# Side-chain replacements in an antibody against a mycobacterial DUF1842 protein

The target is a DUF1842 domain-containing protein from Mycobacterium sp. Its site combines a charged loop with neighbouring strands, and the binder is an antibody Fv.

Target sequence: MNPETPGLHPHYTLICDDVRLELGNRFSLIGVFQNIVTAQLPISLVKLAAVTYWHGQGTGAAQVRVVSPDRTEVIVISEPTTIDLPAGGFTHNVVLFVNVALQREGTYWVQTLLDSKVVGEVPFSVVLQQPESA

Starting design: VH: QVQLVQSGAELKKPGSSVKVSCKASGYTFTDSAMNWVKQAPGQGLEWIGRIRPRYDETHYNQDFKDKATLTVDKSTNTAYMELSSLRSEDTAVYYCARFVLGEGLDWGQGTLVTVSS VL: DIQMTQSPSTLSASVGDRVTITCKASENIYALLSWYQQKPGKAPKLLIYGADDLKTGVPSRFSGSGSGTDFTLTISSLQPDDFATYYCGQEFSRKSTFGQGTKVEVK

All structures and outcomes here are computed predictions, not measurements. Numbering runs sequentially along each chain rather than by an antibody scheme. Binder residues are labelled heavy or light, and unlabelled residues belong to the target.

The loop from Ser68 to Val74 lies mainly against the heavy chain, as does Arg104, while the light chain meets the strand residues Ile77 and Lys117. Each round modifies the reference, the best design so far, and is compared with it.

## The charged loop and its borders

Round 1 makes heavy Asp31Asn + heavy Val100Thr in the starting design. The aspartate grazes Pro69 and Asp70, and the valine grazes Arg71. The modelled interface improves, and both replacements enter the reference. The new side chains keep the same faint contacts, but heavy Arg50 gains a salt bridge to Glu73 and heavy Arg52 settles against that glutamate. Removing a negative charge near Asp70 may help, although neither replacement is tested alone.

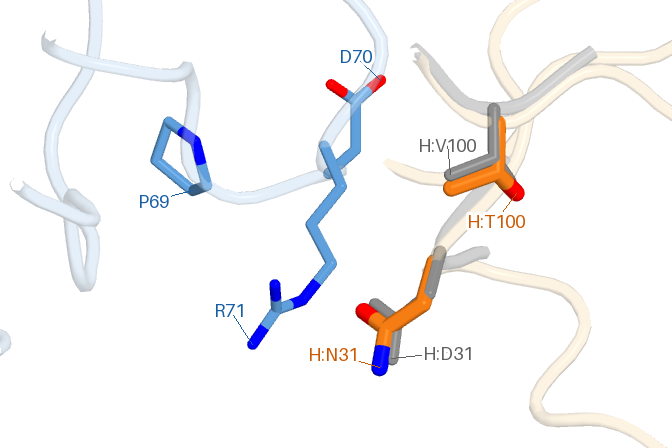
Heavy Asp31Asn + heavy Val100Thr beside Pro69, Asp70 and Arg71, with old side chains gray, new ones orange and target residues blue. Only one of the repeated predictions is pictured each time, with dashes for its possible hydrogen bonds; the text follows the consensus of the predictions, so the two can differ.

Round 2 tests heavy Thr30Ala + heavy Arg52Phe. The threonine only brushes Asp70, whereas the arginine forms salt bridges with Asp70 and Glu73 and a hydrogen bond to Thr72. The variant is predicted to bind far worse and cannot be placed reliably. Phenylalanine can supply none of those polar interactions, which is the likeliest cause.

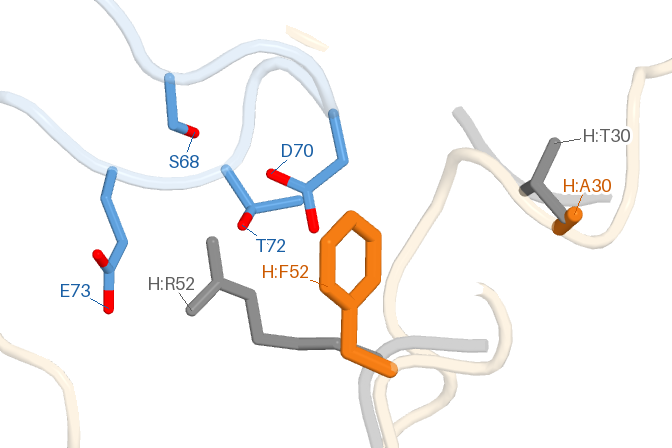
Heavy Thr30Ala + heavy Arg52Phe overlaid on the reference pose, near Ser68, Asp70, Thr72 and Glu73.

Round 3 combines heavy Thr30Ala + light Tyr30Lys, changing the same threonine near Asp70 and a tyrosine that rests on Ile77. The predicted loss is large, again without a dependable pose. Lysine may cover the nonpolar Ile77 poorly, but the alanine shared with round 2 could contribute to both results.

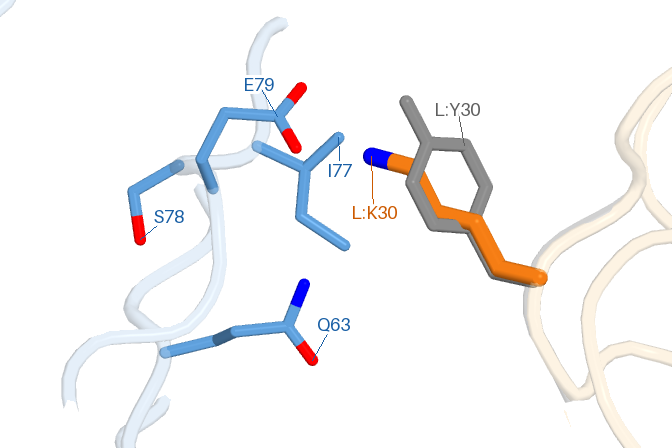
Light Tyr30Lys overlaid on the reference pose, near Gln63, Ile77, Ser78 and Glu79.

Round 4 introduces heavy Leu101Val + light Ala31Gly. The leucine lies against Val67, Thr72 and Val74 and shares a backbone hydrogen bond with Arg71, while the alanine just reaches Ser116. This pair is predicted to bind better and is carried forward. Valine keeps the leucine's contacts and adds Arg65 and Glu73, and the glycine has no persistent partner. Heavy Ser32 and heavy Arg50 gain hydrogen bonds to the backbones of Asp70 and Thr72, respectively. The smaller residues may together let the target loop sit closer.

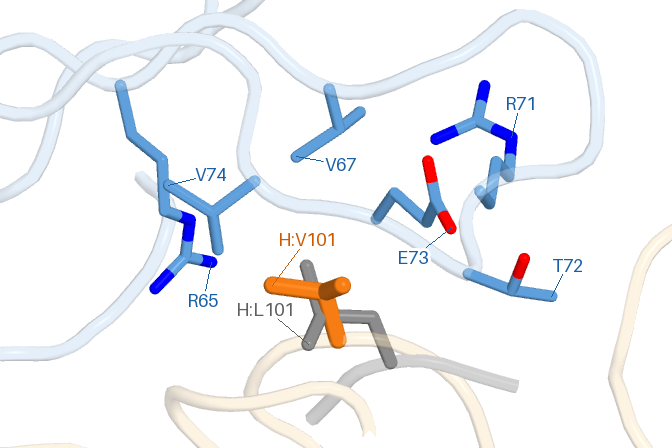
Heavy Leu101Val among Arg65, Val67, Arg71, Thr72, Glu73 and Val74.

In round 5, heavy Thr100Gly + light Tyr30Phe changes a threonine now nestled against Arg71 and the tyrosine on Ile77. The modelled interface deteriorates. Phenylalanine still covers Ile77 and also meets Glu79, but glycine scarcely reaches Arg71. Heavy Ser32 loses its bond to Asp70, and heavy Arg50 its bridge to Glu73. A more flexible CDR-H3 could be responsible, though the missing tyrosine hydroxyl may also matter.

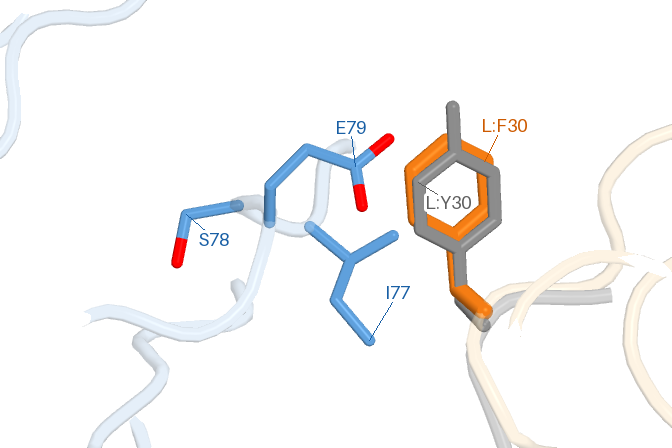
Light Tyr30Phe beside Ile77, Ser78 and Glu79.

## The flanking charges and the strand surface

Round 6 applies heavy Glu57Trp + light Arg94Gly to residues that form salt bridges with Arg104 and Glu73, respectively. A large predicted loss follows. Tryptophan only skims Arg104, glycine makes no lasting contact, and the bridge from heavy Arg50 to Glu73 also disappears. Lost charge pairing probably explains the result, with each replacement's share unknown.

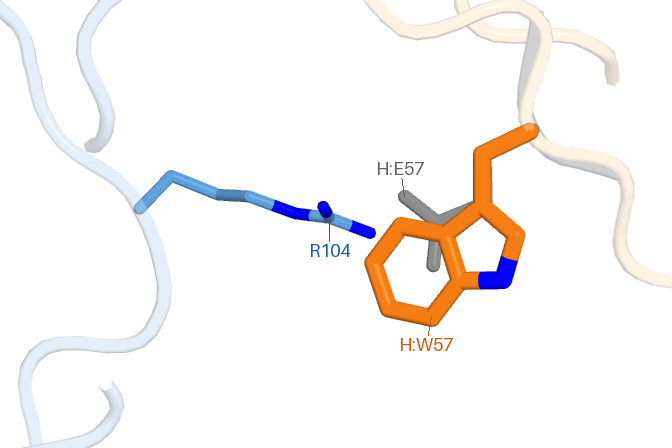
Heavy Glu57Trp beside Arg104.

Round 7 makes heavy Gly102Tyr + light Tyr30Gln + light Gly50His. The heavy glycine grazes Arg65, the tyrosine covers Ile77, and the light glycine grazes Ser116. The modelled interface deteriorates sharply. Although the new tyrosine forms hydrogen bonds with Arg71, Gln111 and Glu121, glutamine hardly meets Ile77, histidine only brushes Arg65 and Ser116, and heavy Arg50 loses its bonds to Thr72 and Glu73. The added bonds apparently do not offset the disruption elsewhere.

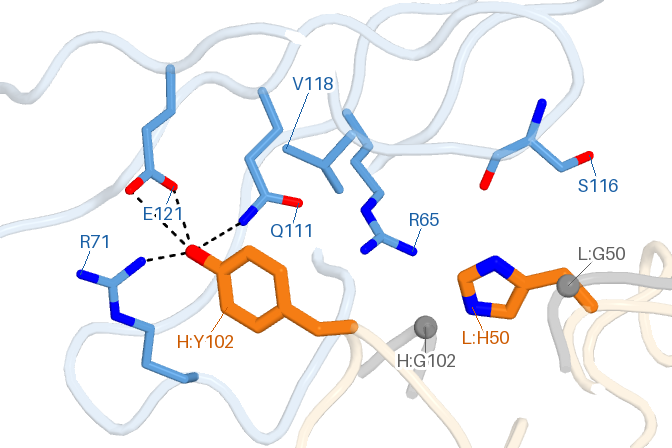
Heavy Gly102Tyr + light Gly50His with Arg65, Arg71, Gln111, Ser116, Val118 and Glu121.

Round 8 tests heavy Phe99Leu + light Tyr30Lys + light Asp53Glu, whose original residues lie against Thr72, Ile77 and Lys117, respectively. The design is predicted to bind much worse. It adopts a different pose, with lysine on Val127, leucine faintly touching Gln129 and Gln130, and glutamate lacking a steady partner. Removing two aromatic rings may undermine the original arrangement.

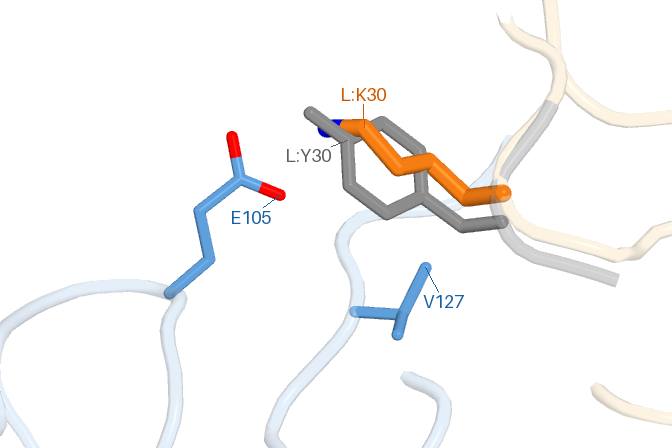
Light Tyr30Lys near Glu105 and Val127, with the earlier binder overlaid on the new pose.

Round 9 pairs heavy Asn31His + light Leu32Lys. The asparagine lightly contacts Pro69, Asp70 and Arg71, as the leucine does Arg65 and Val74. The result is a large predicted loss, with no trustworthy pose from which to read contacts. Lysine near Arg65 could be repelled, or histidine could crowd the target loop.

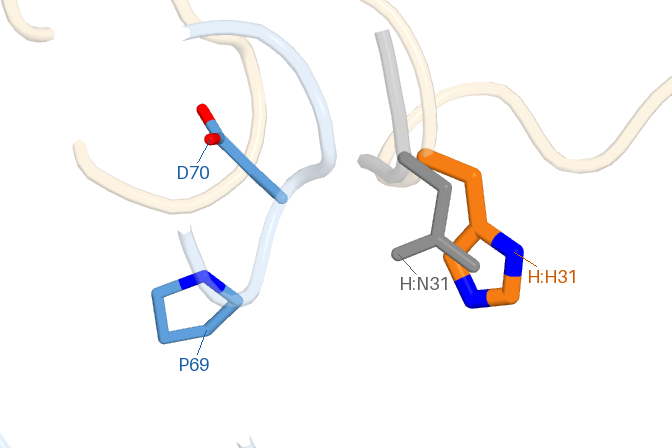
Heavy Asn31His overlaid on the reference pose, beside Pro69 and Asp70.

In round 10, light Asp53Glu + light Phe92Asn alters an aspartate resting on Lys117 and a phenylalanine at the edge of Val74 and Ile77. The modelled interface deteriorates greatly. Glutamate forms a salt bridge with Lys117, but asparagine has no stable contact, and heavy Arg50 loses its bonds to Thr72 and Glu73. The phenylalanine may support the surrounding binder loops more than its faint target contacts suggest.

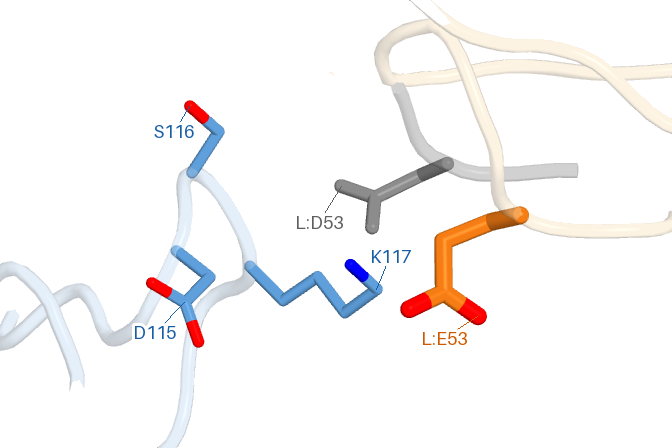
Light Asp53Glu beside Asp115, Ser116 and Lys117.

## Around Asp70, Arg104 and Arg65

Round 11 introduces heavy Tyr55Gln + heavy Gly102Tyr. The original tyrosine lies across Asp70 and Arg104, and the glycine just reaches Arg65. The variant is predicted to bind far worse, and its placement is uncertain. Losing the ring against Arg104 is a plausible cause, but the incoming tyrosine also appears in round 7 and may itself fit poorly.

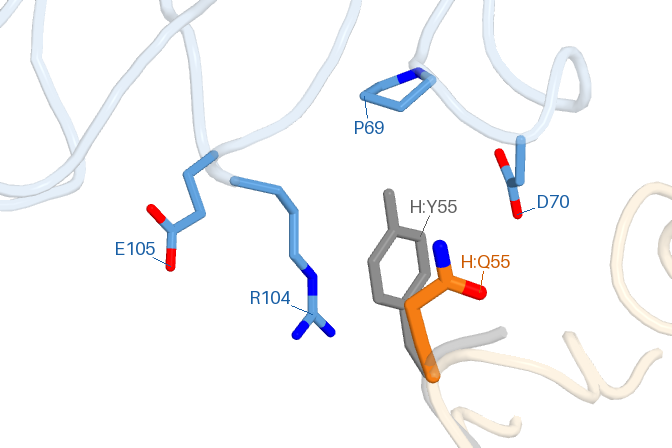
Heavy Tyr55Gln overlaid on the reference pose, near Pro69, Asp70, Arg104 and Glu105.

Round 12 combines heavy Thr30Val + light Tyr30Asn + light Leu32Ile. The threonine brushes Asp70, the tyrosine covers Ile77, and the leucine skims Arg65 and Val74. The predicted loss is large. Valine, asparagine and isoleucine only graze Asp70, Ile77 and Arg65, respectively, and heavy Arg50 again loses its bonds to the loop. Reduced nonpolar coverage of Ile77 would fit both this result and round 7.

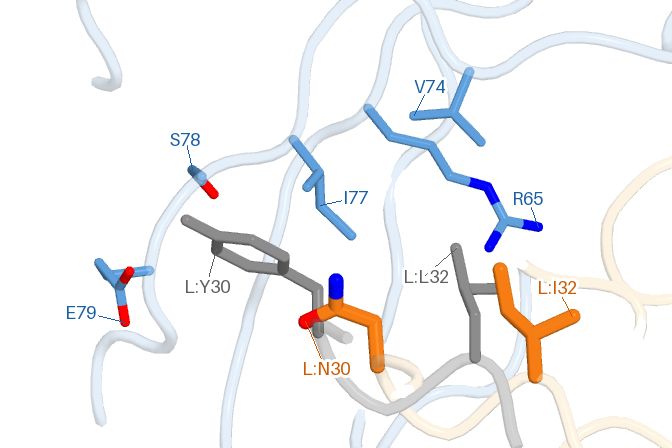
Light Tyr30Asn + light Leu32Ile with Arg65, Val74, Ile77, Ser78 and Glu79.

Round 13 makes heavy Arg52Ile + heavy Tyr55Asn. The arginine bonds to Asp70, Thr72 and Glu73 while lying near the like-charged Arg104, and the tyrosine spans Asp70 and Arg104. The modelled interface deteriorates severely. Isoleucine merely rests on Asp70, asparagine hardly reaches Arg104, and heavy Glu57 sits close to Glu73. Any relief of repulsion from Arg104 seems outweighed by the lost salt bridges and ring contacts.

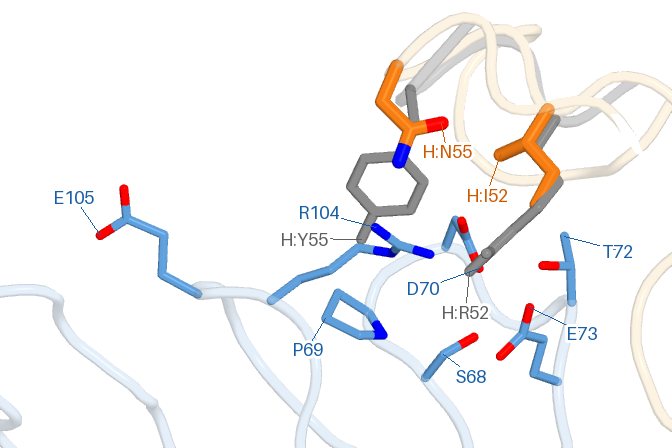
Heavy Arg52Ile + heavy Tyr55Asn near Asp70, Thr72, Glu73 and Arg104.

Round 14 tests heavy Ala33Pro + heavy Glu57Arg, where alanine sits against Thr72 and glutamate pairs with Arg104. The design is predicted to bind much worse, and no reliable pose emerges. The charge reversal probably turns attraction to Arg104 into repulsion, while proline may distort the binder backbone beside Thr72.

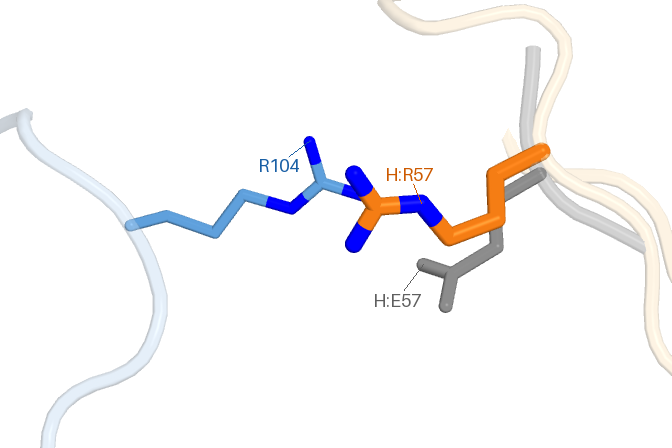
Heavy Glu57Arg overlaid on the reference pose, beside Arg104.

Round 15 applies heavy Pro53Val + heavy Gly102Asp + light Leu32Phe. The proline has no regular target contact, the glycine grazes Arg65, and the leucine skims Arg65 and Val74. The result is a predicted gain, and all three replacements are kept. Aspartate forms salt bridges with Arg65 and Arg71 and a hydrogen bond to Gln111, while the backbone of heavy Val101 bonds to Arg65. Phenylalanine covers Ile77, Leu113 and Ser116 as light Tyr30 leaves Ile77, and heavy Val53 has no steady partner. Charge matching and broader nonpolar contact probably both help, but their effects are not separated.

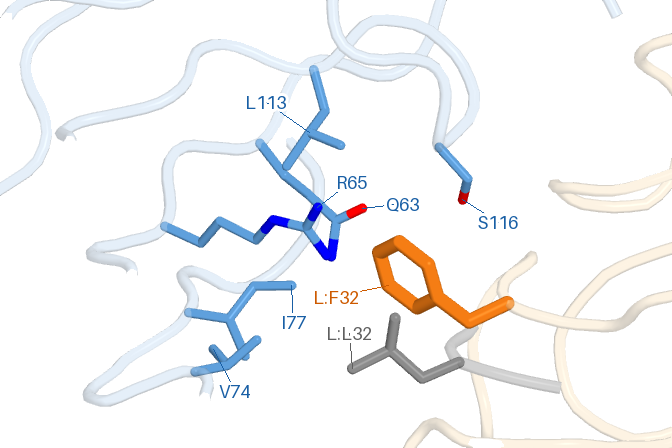
Light Leu32Phe among Gln63, Arg65, Val74, Ile77, Leu113 and Ser116.

## The whole interface

The round 15 design is the best overall and is predicted to bind far better than the start. It carries heavy Asp31Asn + Pro53Val + Val100Thr + Leu101Val + Gly102Asp, together with light Ala31Gly + Leu32Phe.

Final design: VH: QVQLVQSGAELKKPGSSVKVSCKASGYTFTNSAMNWVKQAPGQGLEWIGRIRVRYDETHYNQDFKDKATLTVDKSTNTAYMELSSLRSEDTAVYYCARFTVDEGLDWGQGTLVTVSS VL: DIQMTQSPSTLSASVGDRVTITCKASENIYGFLSWYQQKPGKAPKLLIYGADDLKTGVPSRFSGSGSGTDFTLTISSLQPDDFATYYCGQEFSRKSTFGQGTKVEVK

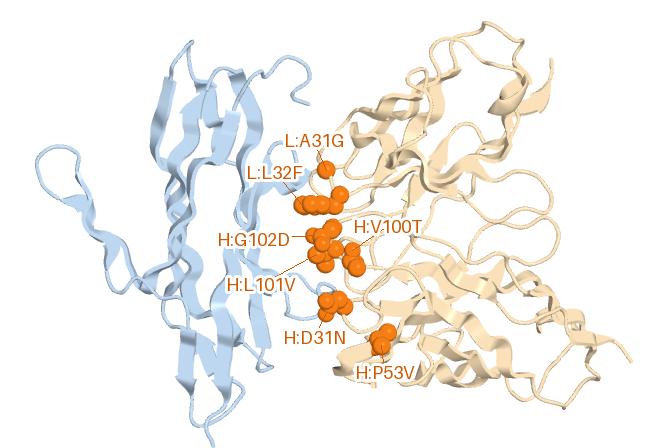
The final complex, with the target pale blue, the binder pale orange and side chains that differ from the start as orange spheres.

The predictions favor a binder that matches this target's charges locally. Heavy Arg52 pairs with Asp70 and Glu73, and light Arg94 with Glu73. Acidic side chains suit heavy position 57 opposite Arg104, heavy position 102 opposite Arg65 and Arg71, and light position 53 opposite Lys117.

They also favor compact residues against the target loop, at heavy Ala33, heavy Thr100 and heavy Val101, with backbone hydrogen bonds to Asp70 and Arg71. Aromatic rings surround this centre: heavy Tyr55 on Asp70 and Arg104, heavy Phe99 on Thr72, and light Phe32 on Ile77 and Leu113. Light Tyr30 ends up against Pro80, hydrogen-bonded to Glu79.

Because every round changes several residues, preferences at single positions remain inferences. With that limit, the predictions argue against removing or reversing the paired charges, placing tyrosine at heavy position 102, introducing lysine at light position 30 or 32, and giving up the aromatic rings, including the peripheral light Phe92.